The target is a bacterial WG repeat-containing protein, or possibly one domain of it: MLNEITLIMAKKDDLWGVINLKGETVVNFEFKEVTVHEDFDLIQVENESGVGFYDTNGKKLVPCSYKDSKRPFGYNHIPVLNEFWGLIDRNGNYIIKDNYLDIEGFINRNMIFLKNVEKKWGAVNVNLNLIIPFVYDDIRIVW

The starting design is a minibinder of 72 residues: MEVKAYYDKDDGAIVLVYKYDNGKEKSVEIRFPDVTSLSKEVIKLGDGEYQVKIKVKDSDDDYELIFKLKDN

Folding the sequences together gives this model.
Amino acid sequence: MLNEITLIMAKKDDLWGVINLKGETVVNFEFKEVTVHEDFDLIQVENESGVGFYDTNGKKLVPCSYKDSKRPFGYNHIPVLNEFWGLIDRNGNYIIKDNYLDIEGFINRNMIFLKNVEKKWGAVNVNLNLIIPFVYDDIRIVW
Amino acid sequence: MEVKAYYDKDDGAIVLVYKYDNGKEKSVEIRFPDVTSLSKEVIKLGDGEYQVKIKVKDSDDDYELIFKLKDN
């Protein structure tokens, strides 16, 4: 849900960066891909070393190192992939260690769904207490 | 959704104007001096989502600007 544009993903000389409406560079033109997640105050960047993160003011938060990420679950809940999925905060500290085949988070509803290495889904709350045991082959969230 | 993009030479700004299906209209201005050419491409991504790519040239460089819009 992006209702107002304040940051622009821009490519110059085949490299991506981010500029603001004043034409000022927020993230330098040095990445093979950028994605702005303004509602979480995050800019996802990718170079040859992997995926990293800036805030929307252009401050580097997490250096490029992860193989992949997906849409942040919240301001401080960022899914990241190395060999497995895990969850980091804005400082790059693991909230959930990278031990899972998949992860989906709904922080505003106090639920984080995890697929373990036995291919079973379960869920924890944001304090990491077990809510749903790891016994289900698939999940579909209906709110 | 209808999308226009043009260069306002007096303001030194690229202007993106977009009109939702419900008739509501919004505009965004991006400060960008010395534009010599501008073109746009609109791609429907599905679920009411659109990608607008604006190709911009100034005297020195070529740029691509990407906007993602949603029409509800």

The site centers on a target strand that includes I8, M9, A10 and K11. The binder's sixth strand lies alongside it, with backbone hydrogen bonds from E64 to target K11 and from I66 to target M9. Nearby, binder V28, I30 and R31 meet the target loop around L21 and K22. Every structure here, and every gain, loss or tie, is an estimate from computation rather than a measurement.

All mutations are in the binder. Each mutant is made from and compared with the parent sequence, meaning the best design so far, which at first is the starting design.

The first mutant carries I30K and L65I, which are predicted to make it bind much worse. In the parent sequence, loop residue I30 rests against target I8 and L21, and strand residue L65 against target I8 and A10. The mutant cannot be placed reliably, so its contacts are unknown. Lysine brings a charge to a hydrophobic patch and isoleucine branches closer to the backbone than leucine, so either could spoil the fit.

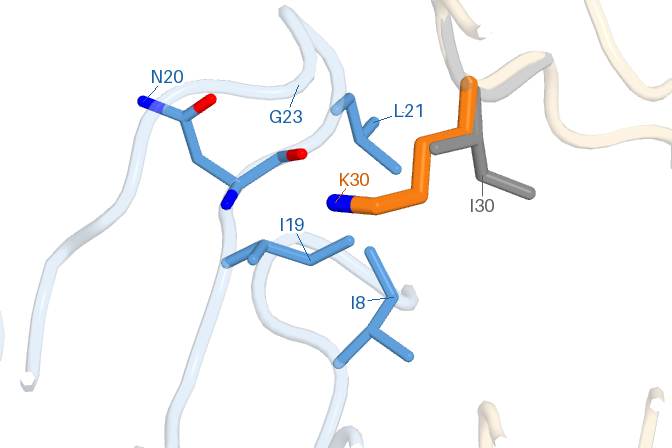
I30K, with the mutant laid onto the earlier design's pose near target I8, I19 and L21, showing the old side chain in gray, the new one in orange and target residues in blue. These views use one predicted model apiece and draw its polar contacts as dashes; the description keeps to bonds found in a majority of the models.

The D61E, I66T mutant is thought to be far less able to bind, and its position on the target is uncertain. Binder D61 touches target K12 but also sits near the like charge of target D13, a possible repulsion that glutamate would keep. Threonine puts a hydroxyl where I66 meets target M9 and W16, which may suit those nonpolar surfaces poorly.

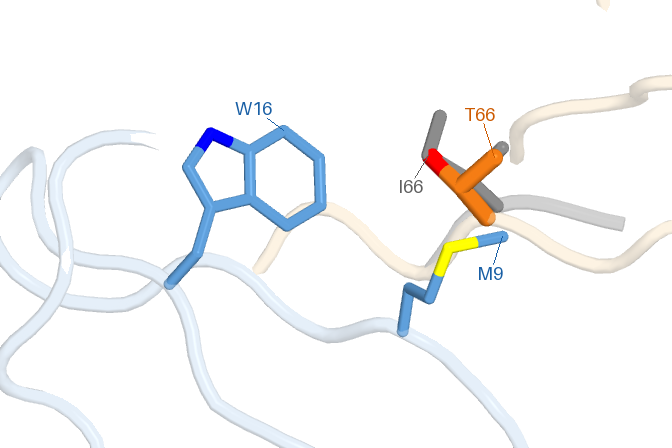
I66T beside target M9 and W16.

Together, K26G, I30P, R31V and I66A are expected to weaken binding. Binder G26 gives up a faint contact with target N3, and P30 reaches target L21 but not I8. Binder V31 and A66 keep their predecessors' contacts, backbone hydrogen bonds included. Elsewhere, binder F32 and E49 pick up target I19 and M9, while binder K68 nears the like charge of target R71. The lost contacts or that repulsion may outweigh the additions.

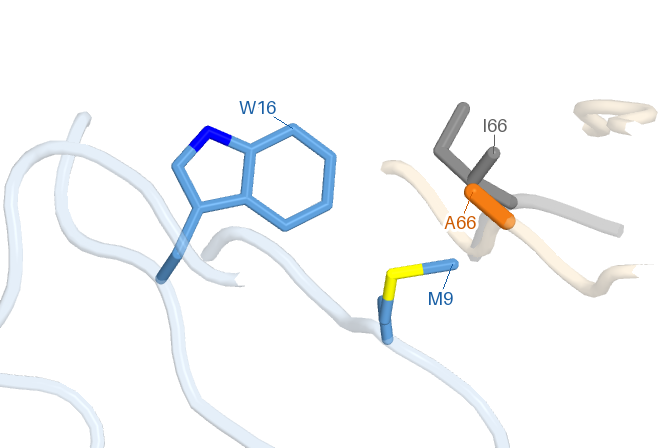
I66A beside target M9 and W16.

With I30T, Y63H, E64Q and F67S, the modelled binding is much weaker than that of the parent sequence, and no dependable complex emerges. Threonine and serine put polar groups where I30 and F67 cover target I8 and its neighbors. Histidine offers target K12 a smaller ring than Y63, and glutamine lacks the charge for E64's salt bridge to target K11. Any of these could contribute.

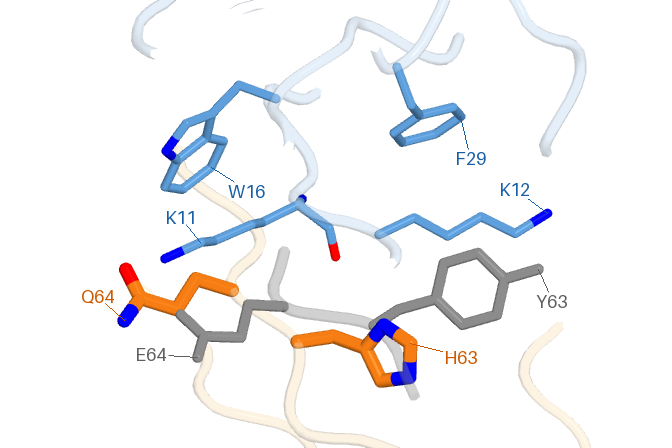
E64Q and Y63H among target K11, K12, W16 and F29.

The prediction for E64K with I66F is a large loss, again without a trustworthy binding arrangement. Lysine at 64 would face target K11 with a like charge in place of a salt bridge. Phenylalanine is hydrophobic like I66, but its rigid ring may crowd target M9 and W16 where the two backbones pair.

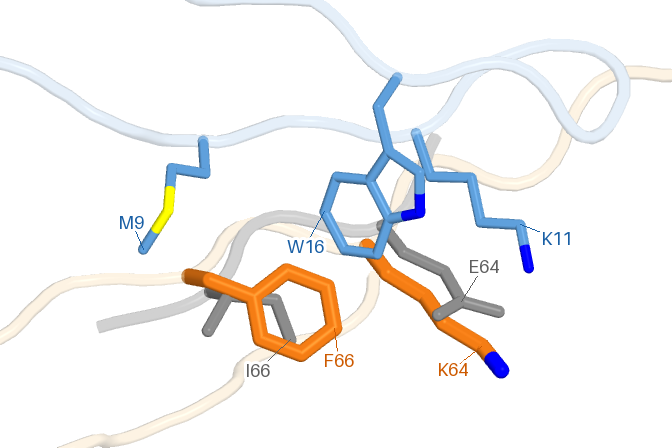
I66F and E64K beside target M9, K11 and W16.

The pair I30P and N72Q is predicted to make the binder bind better. Here P30 keeps both of isoleucine's partners, target I8 and L21, while residue 72 has no lasting target contact before or after. Binder E64 gains contact with target W16, and binder K68 with target M9. Proline may steady the loop while still offering a nonpolar surface, though its effect is not separated from that of N72Q. This mutant becomes the parent sequence.

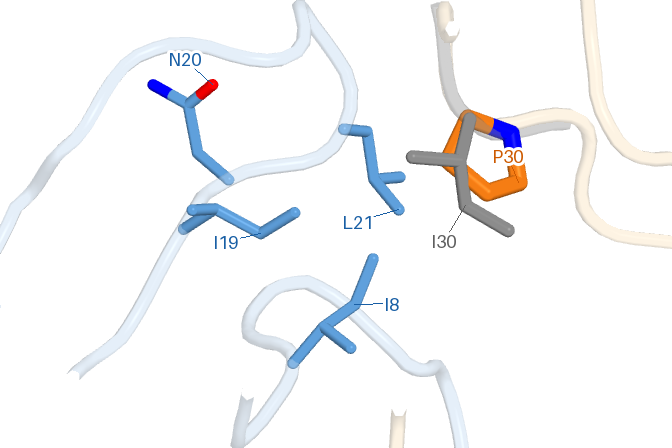
I30P beside target I8, I19, N20 and L21.

A mutant combining L16I, V28H, L65K and L69Y is thought to be much less able to bind, and its placement is unresolved. Binder L16 has no regular target partner, but V28 touches target L21, L65 touches target I8 and A10, and L69 touches target I5. All of these hydrophobic contacts receive more polar side chains, and the charge of K65 looks especially costly to bury.

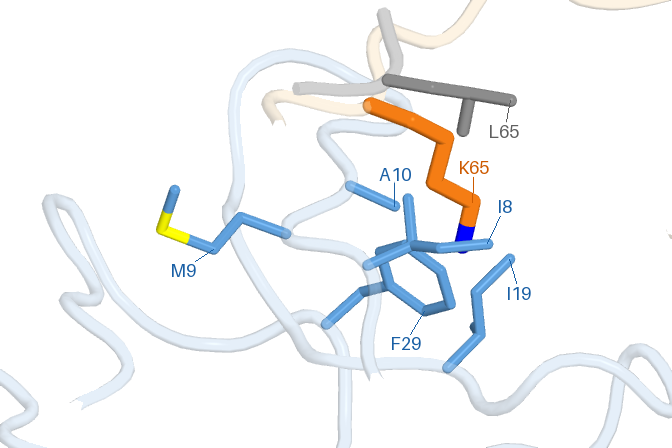
L65K, laid onto the earlier design's pose, near target I8, M9, A10, I19 and F29.

Y63W with E64Q is expected to weaken binding greatly. The larger W63 keeps target K12 and also reaches target A10 and F29. Binder Q64 retains the backbone hydrogen bond to target K11, but loses the salt bridge and the contact with target W16. Binder Y18 also parts from target I5, and binder K68 from target M9. The broader reach of tryptophan apparently does not make up for these losses.

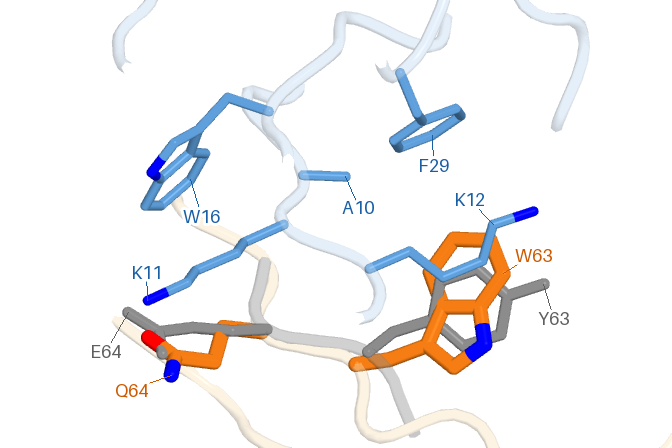
E64Q and Y63W among target A10, K11, K12, W16 and F29.

With Y18W and R31V, the computed binding is stronger than that of the parent sequence. Binder W18, on the second strand, meets target I5 as tyrosine does. Binder V31 keeps the contact with target K22 and the backbone hydrogen bond to target L21. The partners are unchanged, so they do not explain the gain. A larger ring against target I5, or one less positive charge near target K22, might help. Both mutations are carried forward.

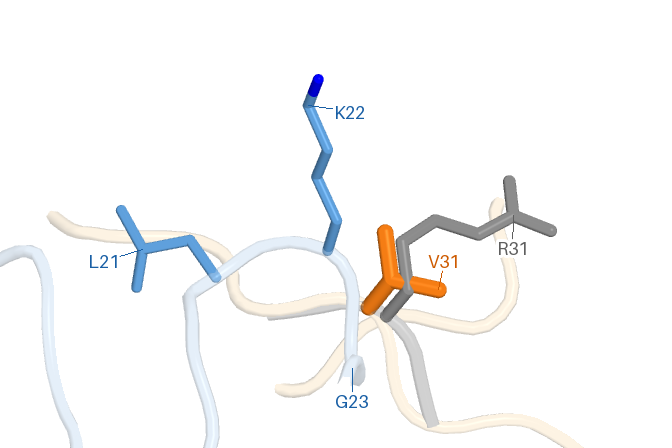
R31V beside target L21, K22 and G23.

For V31L, D61I, L65F and I66Q, the prediction is a large loss, with no reliable fit to the target. Leucine adds bulk beside target K22, and isoleucine removes the acid near target K12 and D13. In the middle of the paired strand, F65 may be too large for the space by target I8 and A10, while Q66 brings a polar amide to target M9 and W16.

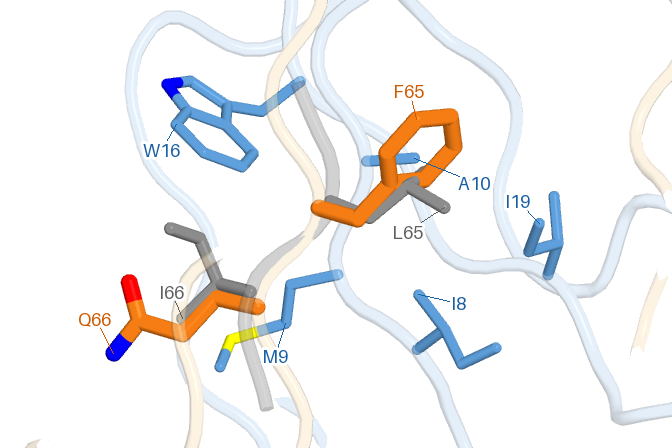
L65F and I66Q near target I8, M9, A10, W16 and I19.

Y20T and L65R are predicted to make the binder bind much worse, and the model cannot settle on a complex. Binder Y20 makes no sustained target contact, although it could matter to the fold. The more direct suspect is R65, which puts a long, charged side chain where leucine meets nonpolar target I8 and A10.

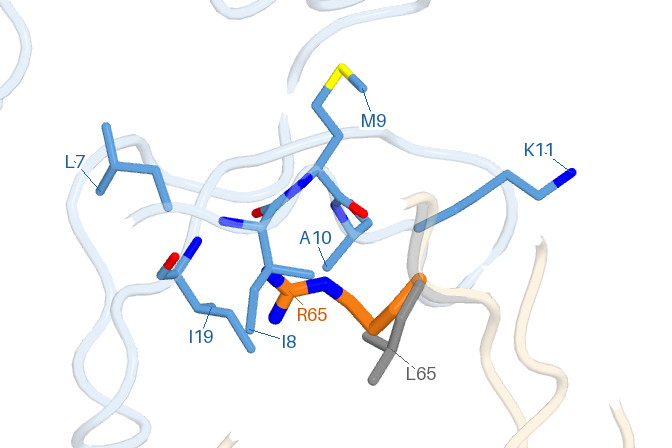
L65R, laid onto the earlier design's pose, near target I8, A10 and I19.

The V28Q, D62T, E64H, F67V mutant is thought to be far less able to bind, and its contacts cannot be read with confidence. Binder D62 only grazes target K11, K12 and D13, so the other changes look more consequential. Glutamine brings polarity to target L21, histidine likely forfeits the salt bridge to target K11, and valine offers target I5 and I8 much less surface than F67.

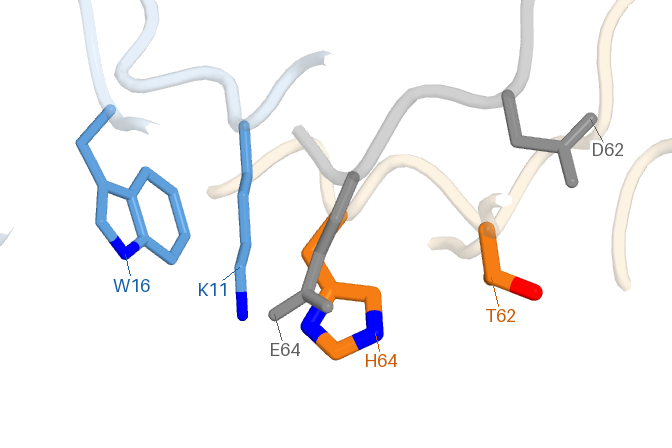
E64H and D62T with target K11 and W16.

V31A, D61I, Y63W and E64T together are expected to weaken binding. Binder A31 keeps valine's contacts, I61 trades target K12 for D13, and W63 again extends to target A10 and F29. Binder T64 holds on to target K11 and W16 but cannot form a salt bridge, which plausibly contributes to the loss. Elsewhere, binder V28 replaces W18 against target I5, binder K70 forms a salt bridge with target D39, and binder K68 approaches the like-charged target R71.

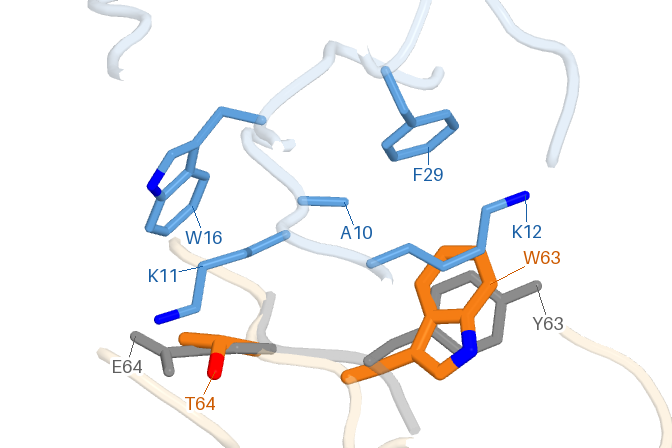
E64T and Y63W among target A10, K11, K12, W16 and F29.

With V31T and F32D, modelled binding falls far below that of the parent sequence, and the binder's placement is in doubt. Threonine resembles valine in shape and could in principle keep the backbone bond to target L21. Aspartate is the more drastic change, since it replaces the ring of F32, which lies against target I19, with a small charged group.

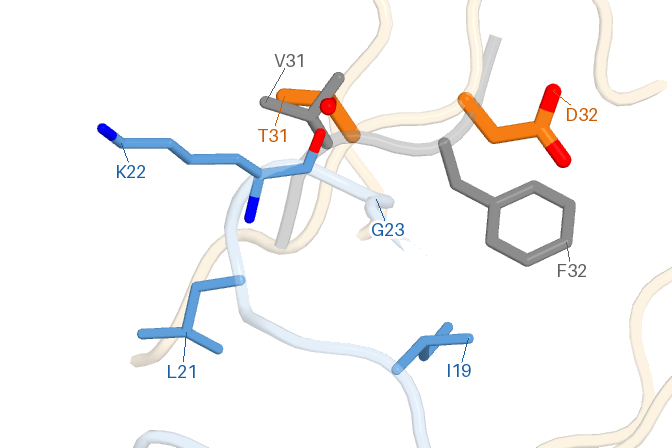
V31T and F32D, laid onto the earlier design's pose, near target I19, L21, K22 and G23.

The computed result for Y20K, K26R, D61N and E64Q is a large loss. Binder residue 20 stays clear of the target, but new polar contacts appear: R26 and K70 form salt bridges with target E4 and D39, N61 hydrogen-bonds to target D13, and the V31 backbone bonds to target G23. Meanwhile, Q64 loses the salt bridge to target K11 and the contact with target W16, N61 leaves target K12, and V28 replaces W18 at target I5. Added polar contacts seem a poor substitute for those lost.

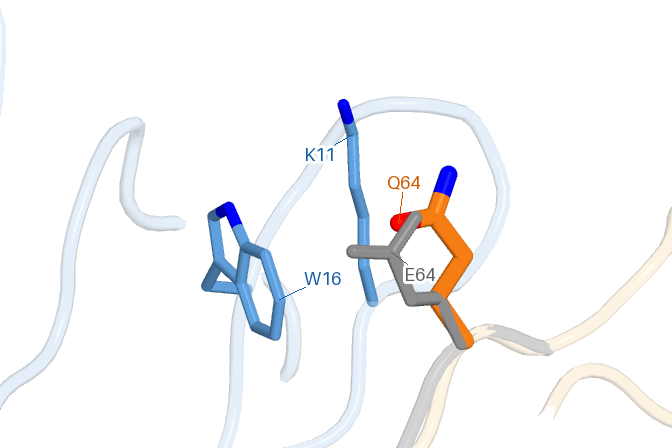
E64Q beside target K11 and W16.

Y63R and E64K are predicted to make the binder bind much worse, leaving no credible model of the complex. Binder Y63 normally lies against target K12, and E64 pairs with target K11. The mutations set positive charges opposite these adjacent lysines, so repulsion is a likely cause.

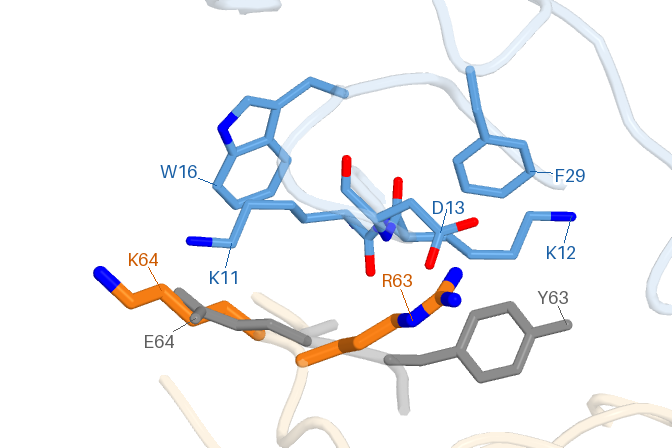
E64K and Y63R, laid onto the earlier design's pose, near target K11, K12, D13, W16 and F29.

The P30V, D61Y, D62P, Q72M mutant is thought to be much less able to bind. Binder V30 still meets target I8 and L21, and M72 just brushes target N3. Binder Y61 loses target K12 and only skims target D13, P62 keeps a faint contact with target K11, and E64 slips away from target W16. Proline lacks a backbone NH and may distort this end of the pairing strand, though the mutations are not tested separately.

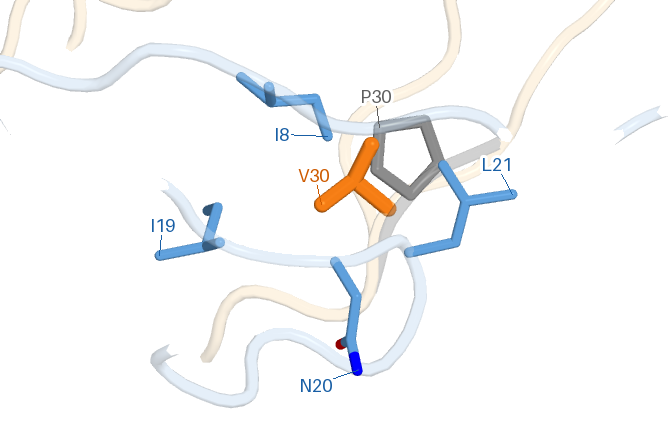
P30V beside target I8, I19, N20 and L21.

The combination of V28I, D34N, I66A and K68Y is expected to improve binding. The longer I28 keeps target L21 and adds target I5, while Y68 offers target M9 an uncharged ring in place of lysine. Binder A66 preserves the backbone bond to target M9 and the contacts with target M9 and W16. Residue 34 remains off the interface, and binder F67 loses target I8. Better nonpolar coverage may explain the gain, but no single mutation can be credited, and I66A also appears in an earlier, weaker mutant. All four enter the parent sequence.

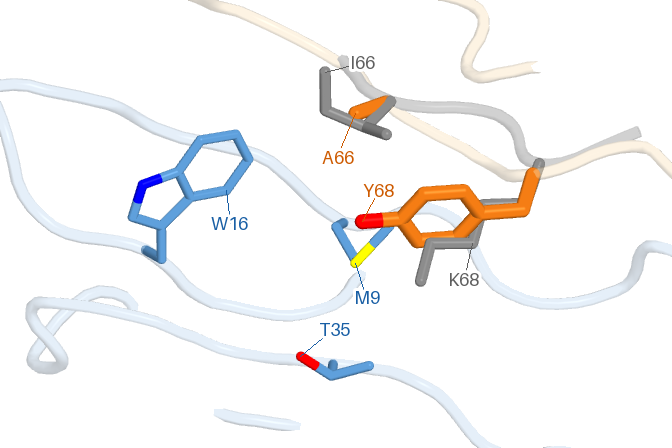
I66A and K68Y near target M9, W16 and T35.

With K24R and K70F, the binder is predicted to bind about as strongly as the parent sequence. Binder R24 turns a glancing contact with target L2 into a fuller one. Binder F70 lightly touches target M1, L2 and N3, where lysine only grazes N3. These contacts at the target's N-terminus seem to add little, and the parent sequence is kept.

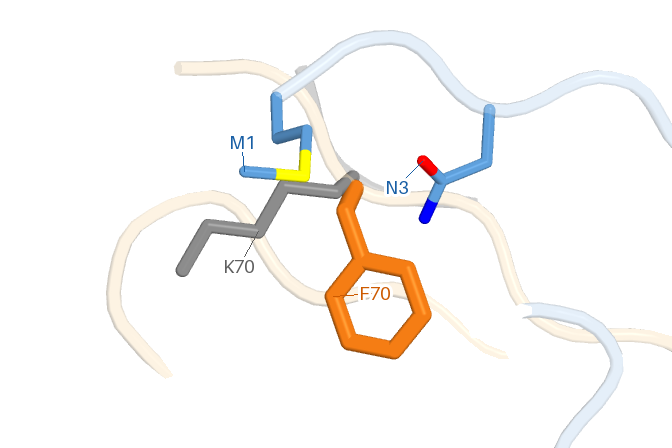
K70F beside target M1 and N3.

The best design overall carries Y18W, V28I, I30P, R31V, D34N, I66A, K68Y and N72Q. It is predicted to bind far better than the starting design, with a confidently modelled interface.

Its sequence is: MEVKAYYDKDDGAIVLVWKYDNGKEKSIEPVFPNVTSLSKEVIKLGDGEYQVKIKVKDSDDDYELAFYLKDQ

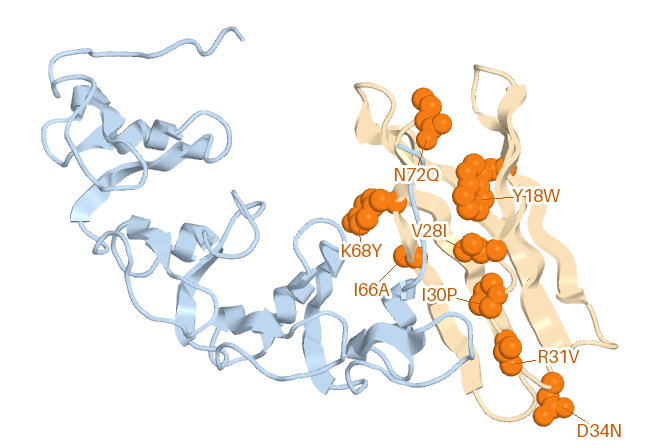
The whole final complex, with the target in pale blue, the binder in pale orange and the side chains that differ from the start as orange spheres.

For this target, the predictions favor a binder strand that pairs its backbone with target M9 and K11 through positions 66 and 64. Glutamate is preferred at 64, where it forms a salt bridge with target K11 and touches target W16. Leucine at 65 covers target I8 and A10, and a small nonpolar side chain is enough at 66. Every mutant that replaces E64 or L65 fares worse, although each carries other mutations too. Around them, the best design keeps D61 and Y63 against target K12 and places Y68 on target M9.

The rest of the favored interface is largely hydrophobic. Binder W18, I28, F67 and L69 gather around target I5, I28 and P30 cover target L21, P30 also meets target I8, and F32 lies on target I19. Position 31 supplies a backbone bond to target L21, for which valine suffices. The predictions argue against positive charges facing target K11 and K12, charged or polar groups at 28, 30, 32, 65, 66 and 67, and bulky rings at 65 or 66. They give little reason to trade the central contacts for extra polar ones at the edge of the site.